Minibinder variants against dTDP-4-dehydrorhamnose 3,5-epimerase

The target is dTDP-4-dehydrorhamnose 3,5-epimerase.

Target sequence: MLKFNKIETILEGAFIIEPVIFYDERGFFMETYNKKEFNKIGLNVDFVQDNHSKSSKGVLRGLHFQSKHSQGKLVRVIKGRVFDVAVDIRVGSPSFGQYYGVELSEKNKRMFYIPKGFAHGFLALEETEFVYKTTDYYYSAYDRGIRWNDPDINIKWPLDKIEDSRLIISEKDSKLPFLKDIELPFKYEK

Starting binder sequence: DEEERRYLEKSLRAAKGIIKVEKRILRIKEERGGATEEDKEQVREFIREYKAEYRELRRELRAVQ

Backbone model:
């Protein structure tokens, strides 16, 4: 029996991963990563770094990528709730500039795999502790991004699920370039 | 005009893709057993929400064409 269910999104290579959860009267148990079990569902990558962040309700982070040492990411929420977004930025991809968004929460226990060549961001719908694994290390020299409100990507952020006066974006993220103004190093390969 | 049409078509594709994923998740939860009724109802609520968005976008696209 599989320990993880992989659901294809409209973005080739980006997956929802549903863990199998075992409940009893004490609570629950689930594996959130198991290399052997991930290989069974066709995700054969090595994660090298784990990260943990806390964000207040209304915080928006992203859209981020590294221009070199591109990162695949396996993301989940251990407390709270986010609207999580991946954007395909592989030049030549049939889904170039397209996004996929998903609600991740402590309650739904969903995970989202975002492959290399994608930009990533999220909106915290509650105070949230967000955890993720990456396939390559952080390199500040290659940290890049795309503005959250890019008109060509046109992400439908669920701003109605937070108070508008509480949208919180770092100065850096608010000044990120639009997609049309960025040279992208990722090439789509069939 | 044409730019507005492109934005609406992209948004429709996104909403349709989300609905497809949510329906598959619901089917998995229904077939596996062990998912609570609250878990399944949360997924049904997502499906209803994105279906409503999809219908709104379809109306907007027809108005532009």
């Amino acid at each position: 029996m599989l320990k993880f269910n992989k659901i294809e999104t409209i973005l080739e290579g980006a997956f929802i991963i549903e863990p199998v959860i075992f409940y009893d009267e004490r609570g629950f148990f689930m594996e959130t990563y198991n290399k052997k079990e991930f290989n069974k569902i066709g995700l054969n990558v090595d994660f090298v770094q784990d990260n943990h962040s806390k964000s207040s309700k209304g915080v928006l982070r992203g859209l981020h990528f590294q221009s070199k040492h591109s990162q695949g990411k396996l993301v989940r929420v251990i407390k709270g709730r986010v609207f999580d977004v991946a954007v395909d930025i592989r030049v030549g991809s049939p889904s170039f500039g397209q996004y996929y968004g998903v609600e991740l929460s402590e309650k739904n226990k969903r995970m989202f795999y975002i492959p290399k060549g994608f930009a990533h961001g999220f909106l915290a719908l509650e105070e949230t502790e967000f955890v993720y694994k990456t396939t390559d290390y952080y390199y500040s020299a290659y940290d890049r991004g795309i503005r959250w409100n890019d008109p060509d990507i046109n992400i439908k952020w669920p701003l109605d699920k937070i108070e508008d006066s509480r949208l919180i974006i770092s100065e850096k993220d608010s000044k990120l370039p639009f997609l049309k103004d960025i040279e992208l190093p990722f090439k789509y390969e069939k | 005009d044409e730019e507005e049409r492109r934005y609406l078509e992209k948004s429709l594709r996104a909403a349709k893709g989300i609905i497809k994923v949510e329906k598959r998740i619901l089917r998995i939860k229904e077939e596996r057993g062990g998912a609570t009724e609250e878990d399944k109802e949360q997924v049904r609520e997502f499906i209803r929400e994105y279906k409503a968005e999809y219908r709104e976008l379809r109306r907007e696209l027809r108005a532009v064409q």

All structures and effects on binding described here are computed, and none is measured.

1. The first round makes the edit I25Y in the starting design, which serves as the parent. Ile25, on the binder's first helix, rests against target Ile7 and Glu18, both in strands. The variant is predicted to bind much more weakly, and the parent is kept. The tyrosine variant has no reliable position on the target, so its contacts cannot be read. A plausible reason is that a large ring with a polar tip does not fit a site occupied by a compact aliphatic side chain.

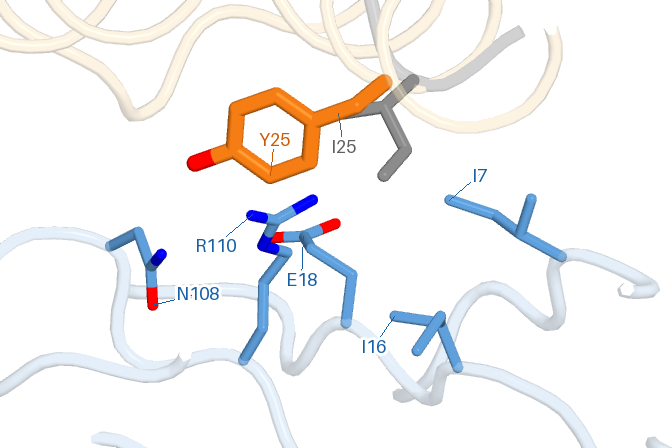
The I25Y edit, with the old side chain in gray, the new one in orange, and target Ile7, Ile16, Glu18, Asn108 and Arg110 in blue. Here and below, any dashes link polar atoms that lie close in one sampled model; a bond that most other predictions lack is treated as absent in the text.

2. G17Y places an aromatic side chain midway along the first helix, where binder Gly17 only grazes target Ile10 and Tyr100. Predicted binding is weaker, so the edit is dropped. How this variant sits on the target is uncertain. Glycine may let the helix lie close to the target surface here, in which case a tyrosine would crowd the approach.

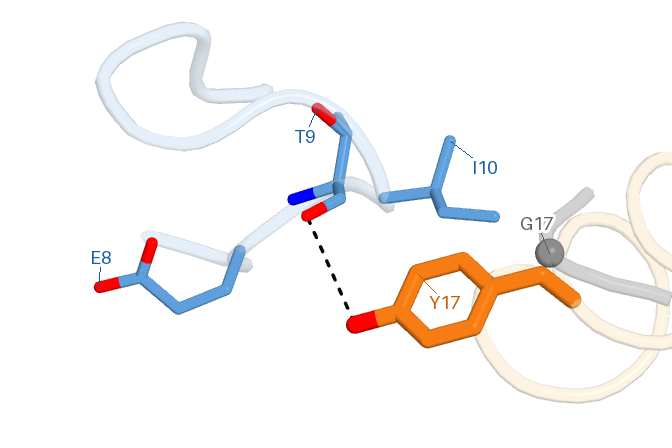
The G17Y edit beside target Glu8, Thr9 and Ile10.

3. I25G removes the side chain that binder Ile25 sets against target Ile7 and Glu18. This design is predicted to bind far more weakly than the parent, which stays. Its modelled placement is too uncertain to supply contacts. Glycine offers no side chain to cover target Ile7 and tends to destabilize a helix. Together with round 1, this suggests that the position needs to be filled, and by something of the appropriate size.

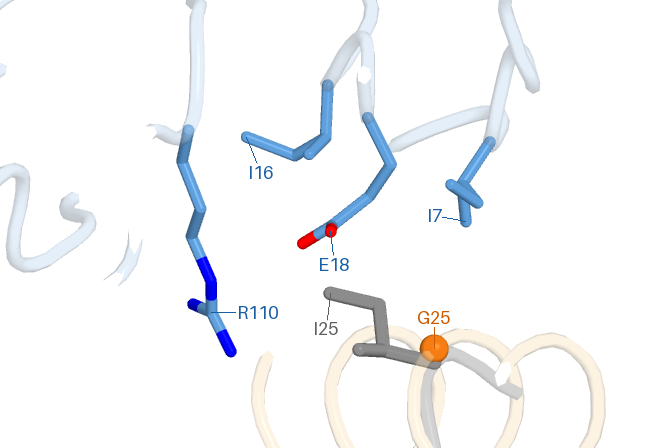
The I25G variant overlaid on the parent's pose, with target Ile7, Ile16, Glu18 and Arg110.

4. V21A shortens binder Val21, a first-helix residue nestled among target Ile7, Thr9 and Tyr100. The variant is expected to bind more weakly, and valine is retained. Ala21 makes only glancing contact with target Ile7, Glu8, Ile16 and Tyr100. Elsewhere, binder Ile25 picks up target Ile16, while binder Ser11 loses its hydrogen bond to target Asn154. Alanine is probably too small to fill the largely nonpolar patch that valine's branched side chain covers.

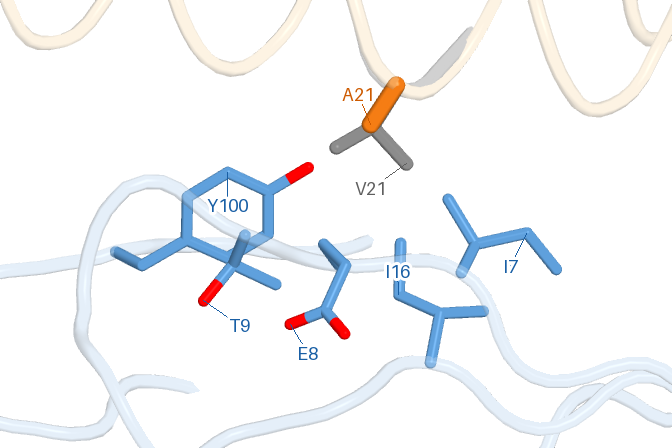
The V21A edit among target Ile7, Glu8, Thr9, Ile16 and Tyr100.

5. R32Q changes binder Arg32, which sits at the end of the first helix and hydrogen-bonds to target Asn5. The result is predicted to bind much more tightly and becomes the parent. Gln32 also hydrogen-bonds to Asn5. Further along the helix, binder Ile25 trades its packing against target Glu18 for Ile16, and binder Val21 loses its packing against target Ile7. A shorter, neutral side chain may make the same hydrogen bond at a lower cost in flexibility and desolvation, although the contacts do not account for so large a gain.

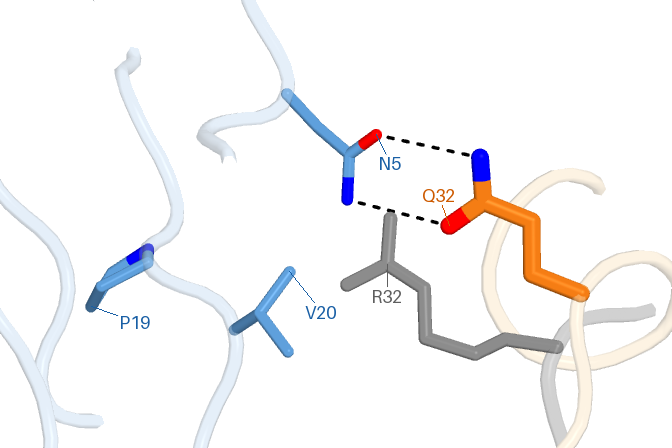
The R32Q edit with target Asn5, Pro19 and Val20.

6. D39F swaps an acid for an aromatic ring on the second helix, where binder Asp39 lies just within reach of target Tyr23. Binding is computed to be far weaker, and the edit is not carried forward. No dependable arrangement of the complex emerges, so there is no evidence that the new ring pairs with Tyr23. The cause could be its bulk, or the loss of a negative charge in the neighborhood of target Lys107 and Arg110.

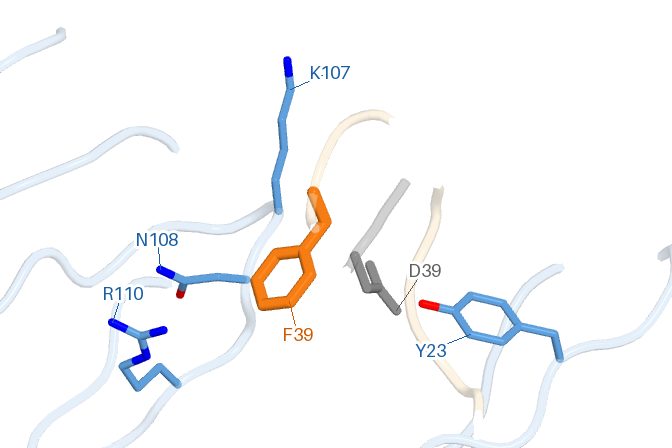
The D39F edit with target Tyr23, Lys107, Asn108 and Arg110.

7. I18A trims binder Ile18, which leans on target Tyr100 from the middle of the first helix. The variant is predicted to bind more tightly and takes over as the parent, now I18A/R32Q. Ala18 still meets Tyr100. Toward the start of the helix, binder Lys10 gains a backbone hydrogen bond with target Gln98, binder Arg13 hydrogen-bonds to that same residue, and binder Ser11 settles against target Lys156. Binder Ile25 gives up its contact with target Ile16. The smaller side chain may allow the helix to seat more closely over Tyr100, bringing these polar groups into range.

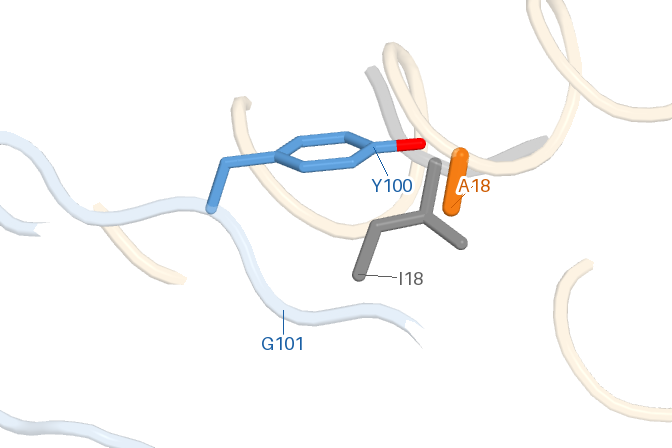
The I18A edit next to target Tyr100 and Gly101.

8. F46I replaces binder Phe46, whose ring extends from the second helix to lie against target Glu103 and Arg110. The prediction is for much weaker binding, so the parent stands. Ile46 keeps no consistent contact with the target. Hydrophobicity alone appears insufficient here: a flat ring can lie along the glutamate and arginine side chains, perhaps with a cation–π contribution from the arginine, while isoleucine has less reach and no aromatic face.

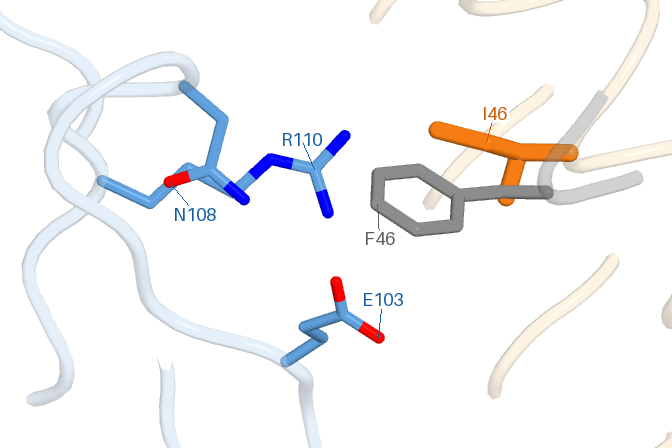
The F46I edit with target Glu103, Asn108 and Arg110.

9. R13L puts a nonpolar residue in place of binder Arg13, which both hydrogen-bonds to target Gln98 and lies against it. Predicted binding is about the same, and the parent keeps its arginine. Leu13 preserves the packing against Gln98 but cannot make the side-chain hydrogen bond. That bond may contribute little overall, or leucine's nonpolar surface and good helix propensity may make up for it.

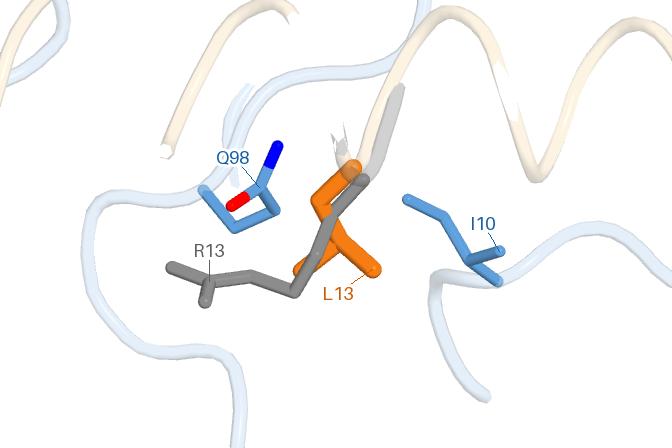
The R13L edit near target Ile10 and Gln98.

10. Y7L alters binder Tyr7, early in the first helix. In the parent it touches Asn154 in a target loop and shares a backbone hydrogen bond with it. The variant is expected to bind about as tightly as the parent and is not adopted. Leu7 lies against target Pro151, Asp152 and Asn154, without the hydrogen bond. Broader packing along the loop may offset that loss, and the aromatic ring seems dispensable.

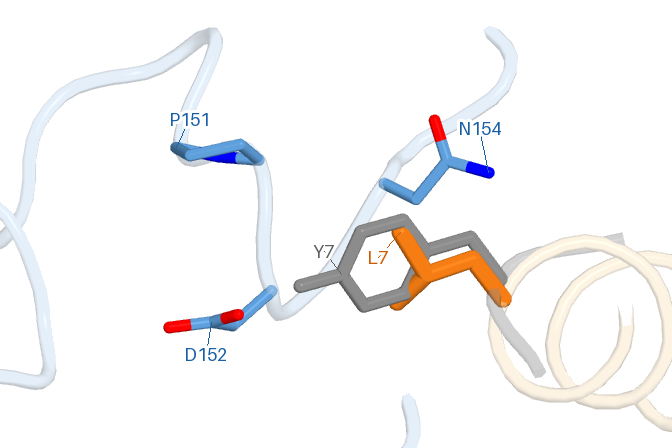
The Y7L edit beside target Pro151, Asp152 and Asn154.

11. R13Q substitutes a neutral amide for binder Arg13, the residue that packs and hydrogen-bonds with target Gln98. This variant is predicted to bind more weakly and is set aside. Gln13 merely brushes target Ile10. Nearby contacts also disappear: the backbone hydrogen bond between binder Lys10 and target Gln98, and the packing of binder Ser11 and Ala14 against target Lys156 and Tyr99, respectively. Since leucine is tolerated, the likely requirement is packing against Gln98, which may steady this whole stretch of helix.

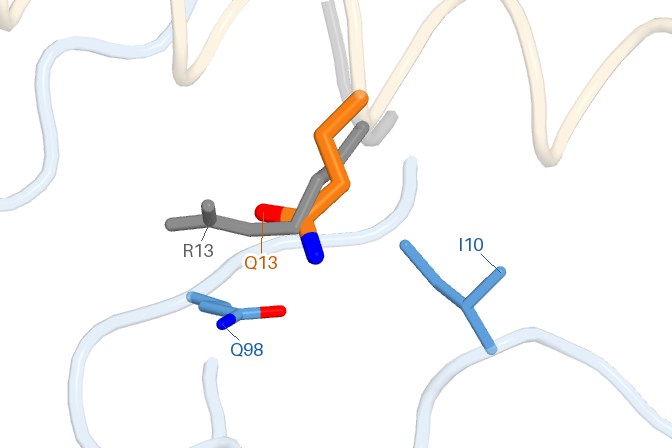
The R13Q edit near target Ile10 and Gln98.

12. R24L changes binder Arg24, a first-helix residue that lies alongside target Ile7. Computed binding is essentially unchanged, and the parent remains. Leu24 also contacts Ile7, although binder Val21 loses its packing against target Thr9 and Tyr100. The arginine probably touches Ile7 through its aliphatic stem, a role that leucine can fill, and any benefit of the more nonpolar residue may be cancelled by the looser fit at Val21.

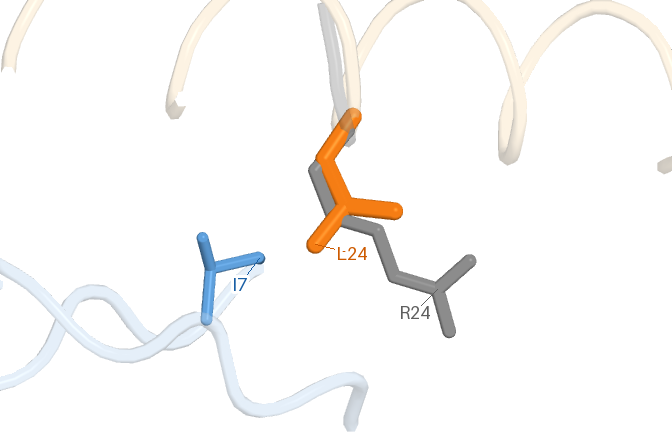
The R24L edit beside target Ile7.

13. E60K reverses the charge of binder Glu60, which is near the end of the second helix and has only marginal contact with target Lys156. There is no appreciable change in predicted binding, so glutamate stays. Lys60 has no persistent partner on the target. The position seems too peripheral for its charge to matter much.

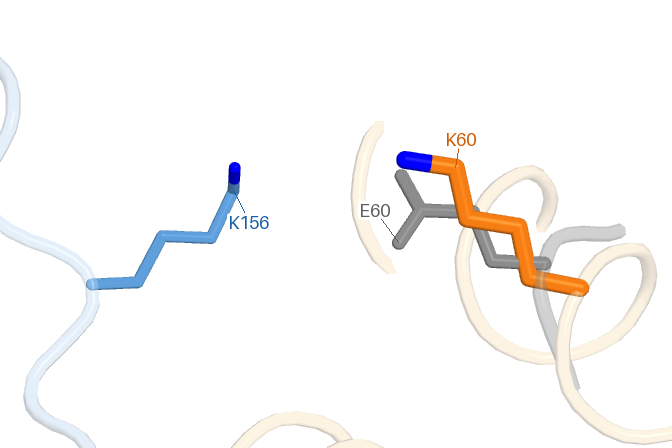
The E60K edit with target Lys156.

14. I25R introduces a long, charged side chain at binder Ile25, which in the current parent sits against target Ile7 and Glu18. The variant is predicted to bind far more weakly and is discarded. It cannot be placed on the target with confidence, so nothing supports a salt bridge to Glu18. With tyrosine, glycine and arginine all costly, the simplest inference is that this site favors a medium-sized aliphatic residue against target Ile7, despite the acid next to it.

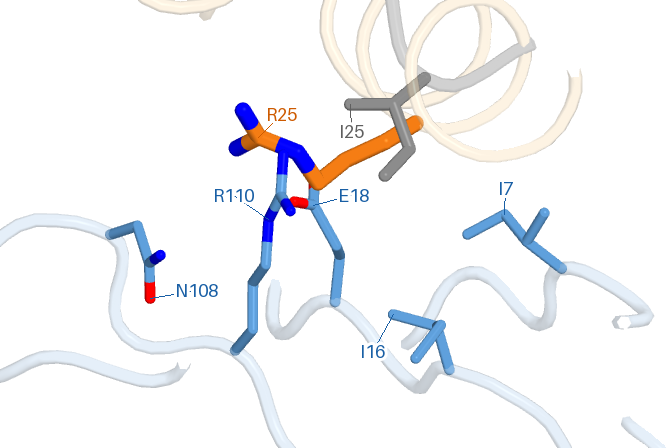
The I25R variant overlaid on the parent's pose, with target Ile7, Ile16, Glu18, Asn108 and Arg110.

15. Y7R puts a positive charge at binder Tyr7, which contacts target Asn154 through packing and a backbone hydrogen bond. The design is predicted to bind more tightly and becomes the parent. Arg7 keeps both interactions with Asn154 and also rests against target Pro151, while binder Lys10 gains packing against target Gln98. Leucine reaches Pro151 too, without a gain, so that contact alone is an unlikely explanation. Arginine may help by combining it with the hydrogen bond, or through attraction to nearby target Asp152, although no salt bridge is seen.

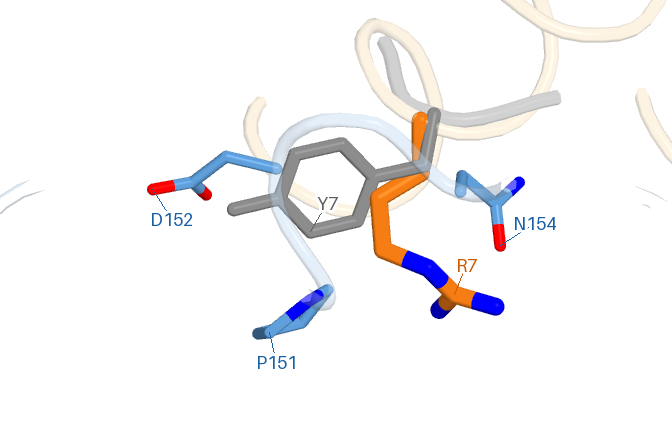
The Y7R edit beside target Pro151, Asp152 and Asn154.

16. F46D exchanges the ring of binder Phe46, which covers target Glu103 and Arg110, for a short acid. The variant is modelled as binding more weakly, and phenylalanine is kept. Asp46 forms no lasting contact with the target, even with Arg110. As with isoleucine, the likely cause is the loss of the ring's reach and flat surface. The contacts do not explain why the penalty is milder than in round 8, which also has a different parent.

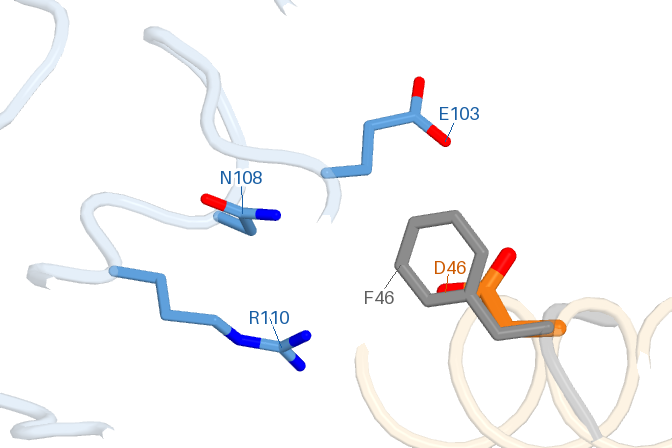
The F46D edit with target Glu103, Asn108 and Arg110.

The best design of the series is Y7R/I18A/R32Q. It is predicted to bind much more tightly than the starting design, and its interface is modelled with confidence.

Final binder sequence: DEEERRRLEKSLRAAKGAIKVEKRILRIKEEQGGATEEDKEQVREFIREYKAEYRELRRELRAVQ

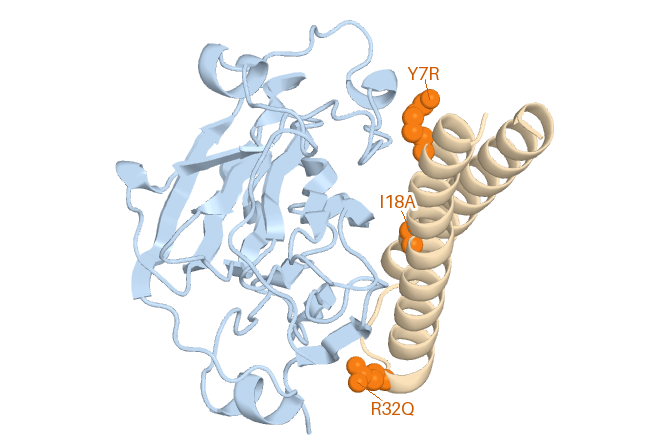
The whole final complex, with the target in pale blue, the binder in pale orange and the side chains changed by Y7R/I18A/R32Q as orange spheres.

The predictions favor a binder whose first helix carries most of the interface, with closely sized nonpolar residues at its center. Binder Ile25 and Val21 cover the patch around target Ile7, Thr9 and Tyr100. Small residues suit the adjoining positions, with glycine preferred to tyrosine at 17 and alanine to isoleucine at 18. On the second helix, position 46 does best with an aromatic ring against target Glu103 and Arg110.

Toward the ends of the first helix, the predictions favor glutamine at binder position 32, hydrogen-bonded to target Asn5, and arginine at 7, against target Pro151 and Asn154. Binder position 13 calls for a side chain that packs against target Gln98, as arginine and leucine do. Position 24 accepts arginine or leucine, and position 60 either charge. The final model also has salt bridges from binder Glu22, Lys29, Glu38 and Glu49 to target Arg110, Glu18, Lys107 and Lys161, respectively, though no round tests them.

The largest predicted losses, and so the main changes to avoid in the binder, come from tyrosine, glycine or arginine at 25, phenylalanine at 39 and isoleucine at 46. Tyrosine at 17, alanine at 21, glutamine at 13 and aspartate at 46 are also predicted to weaken binding.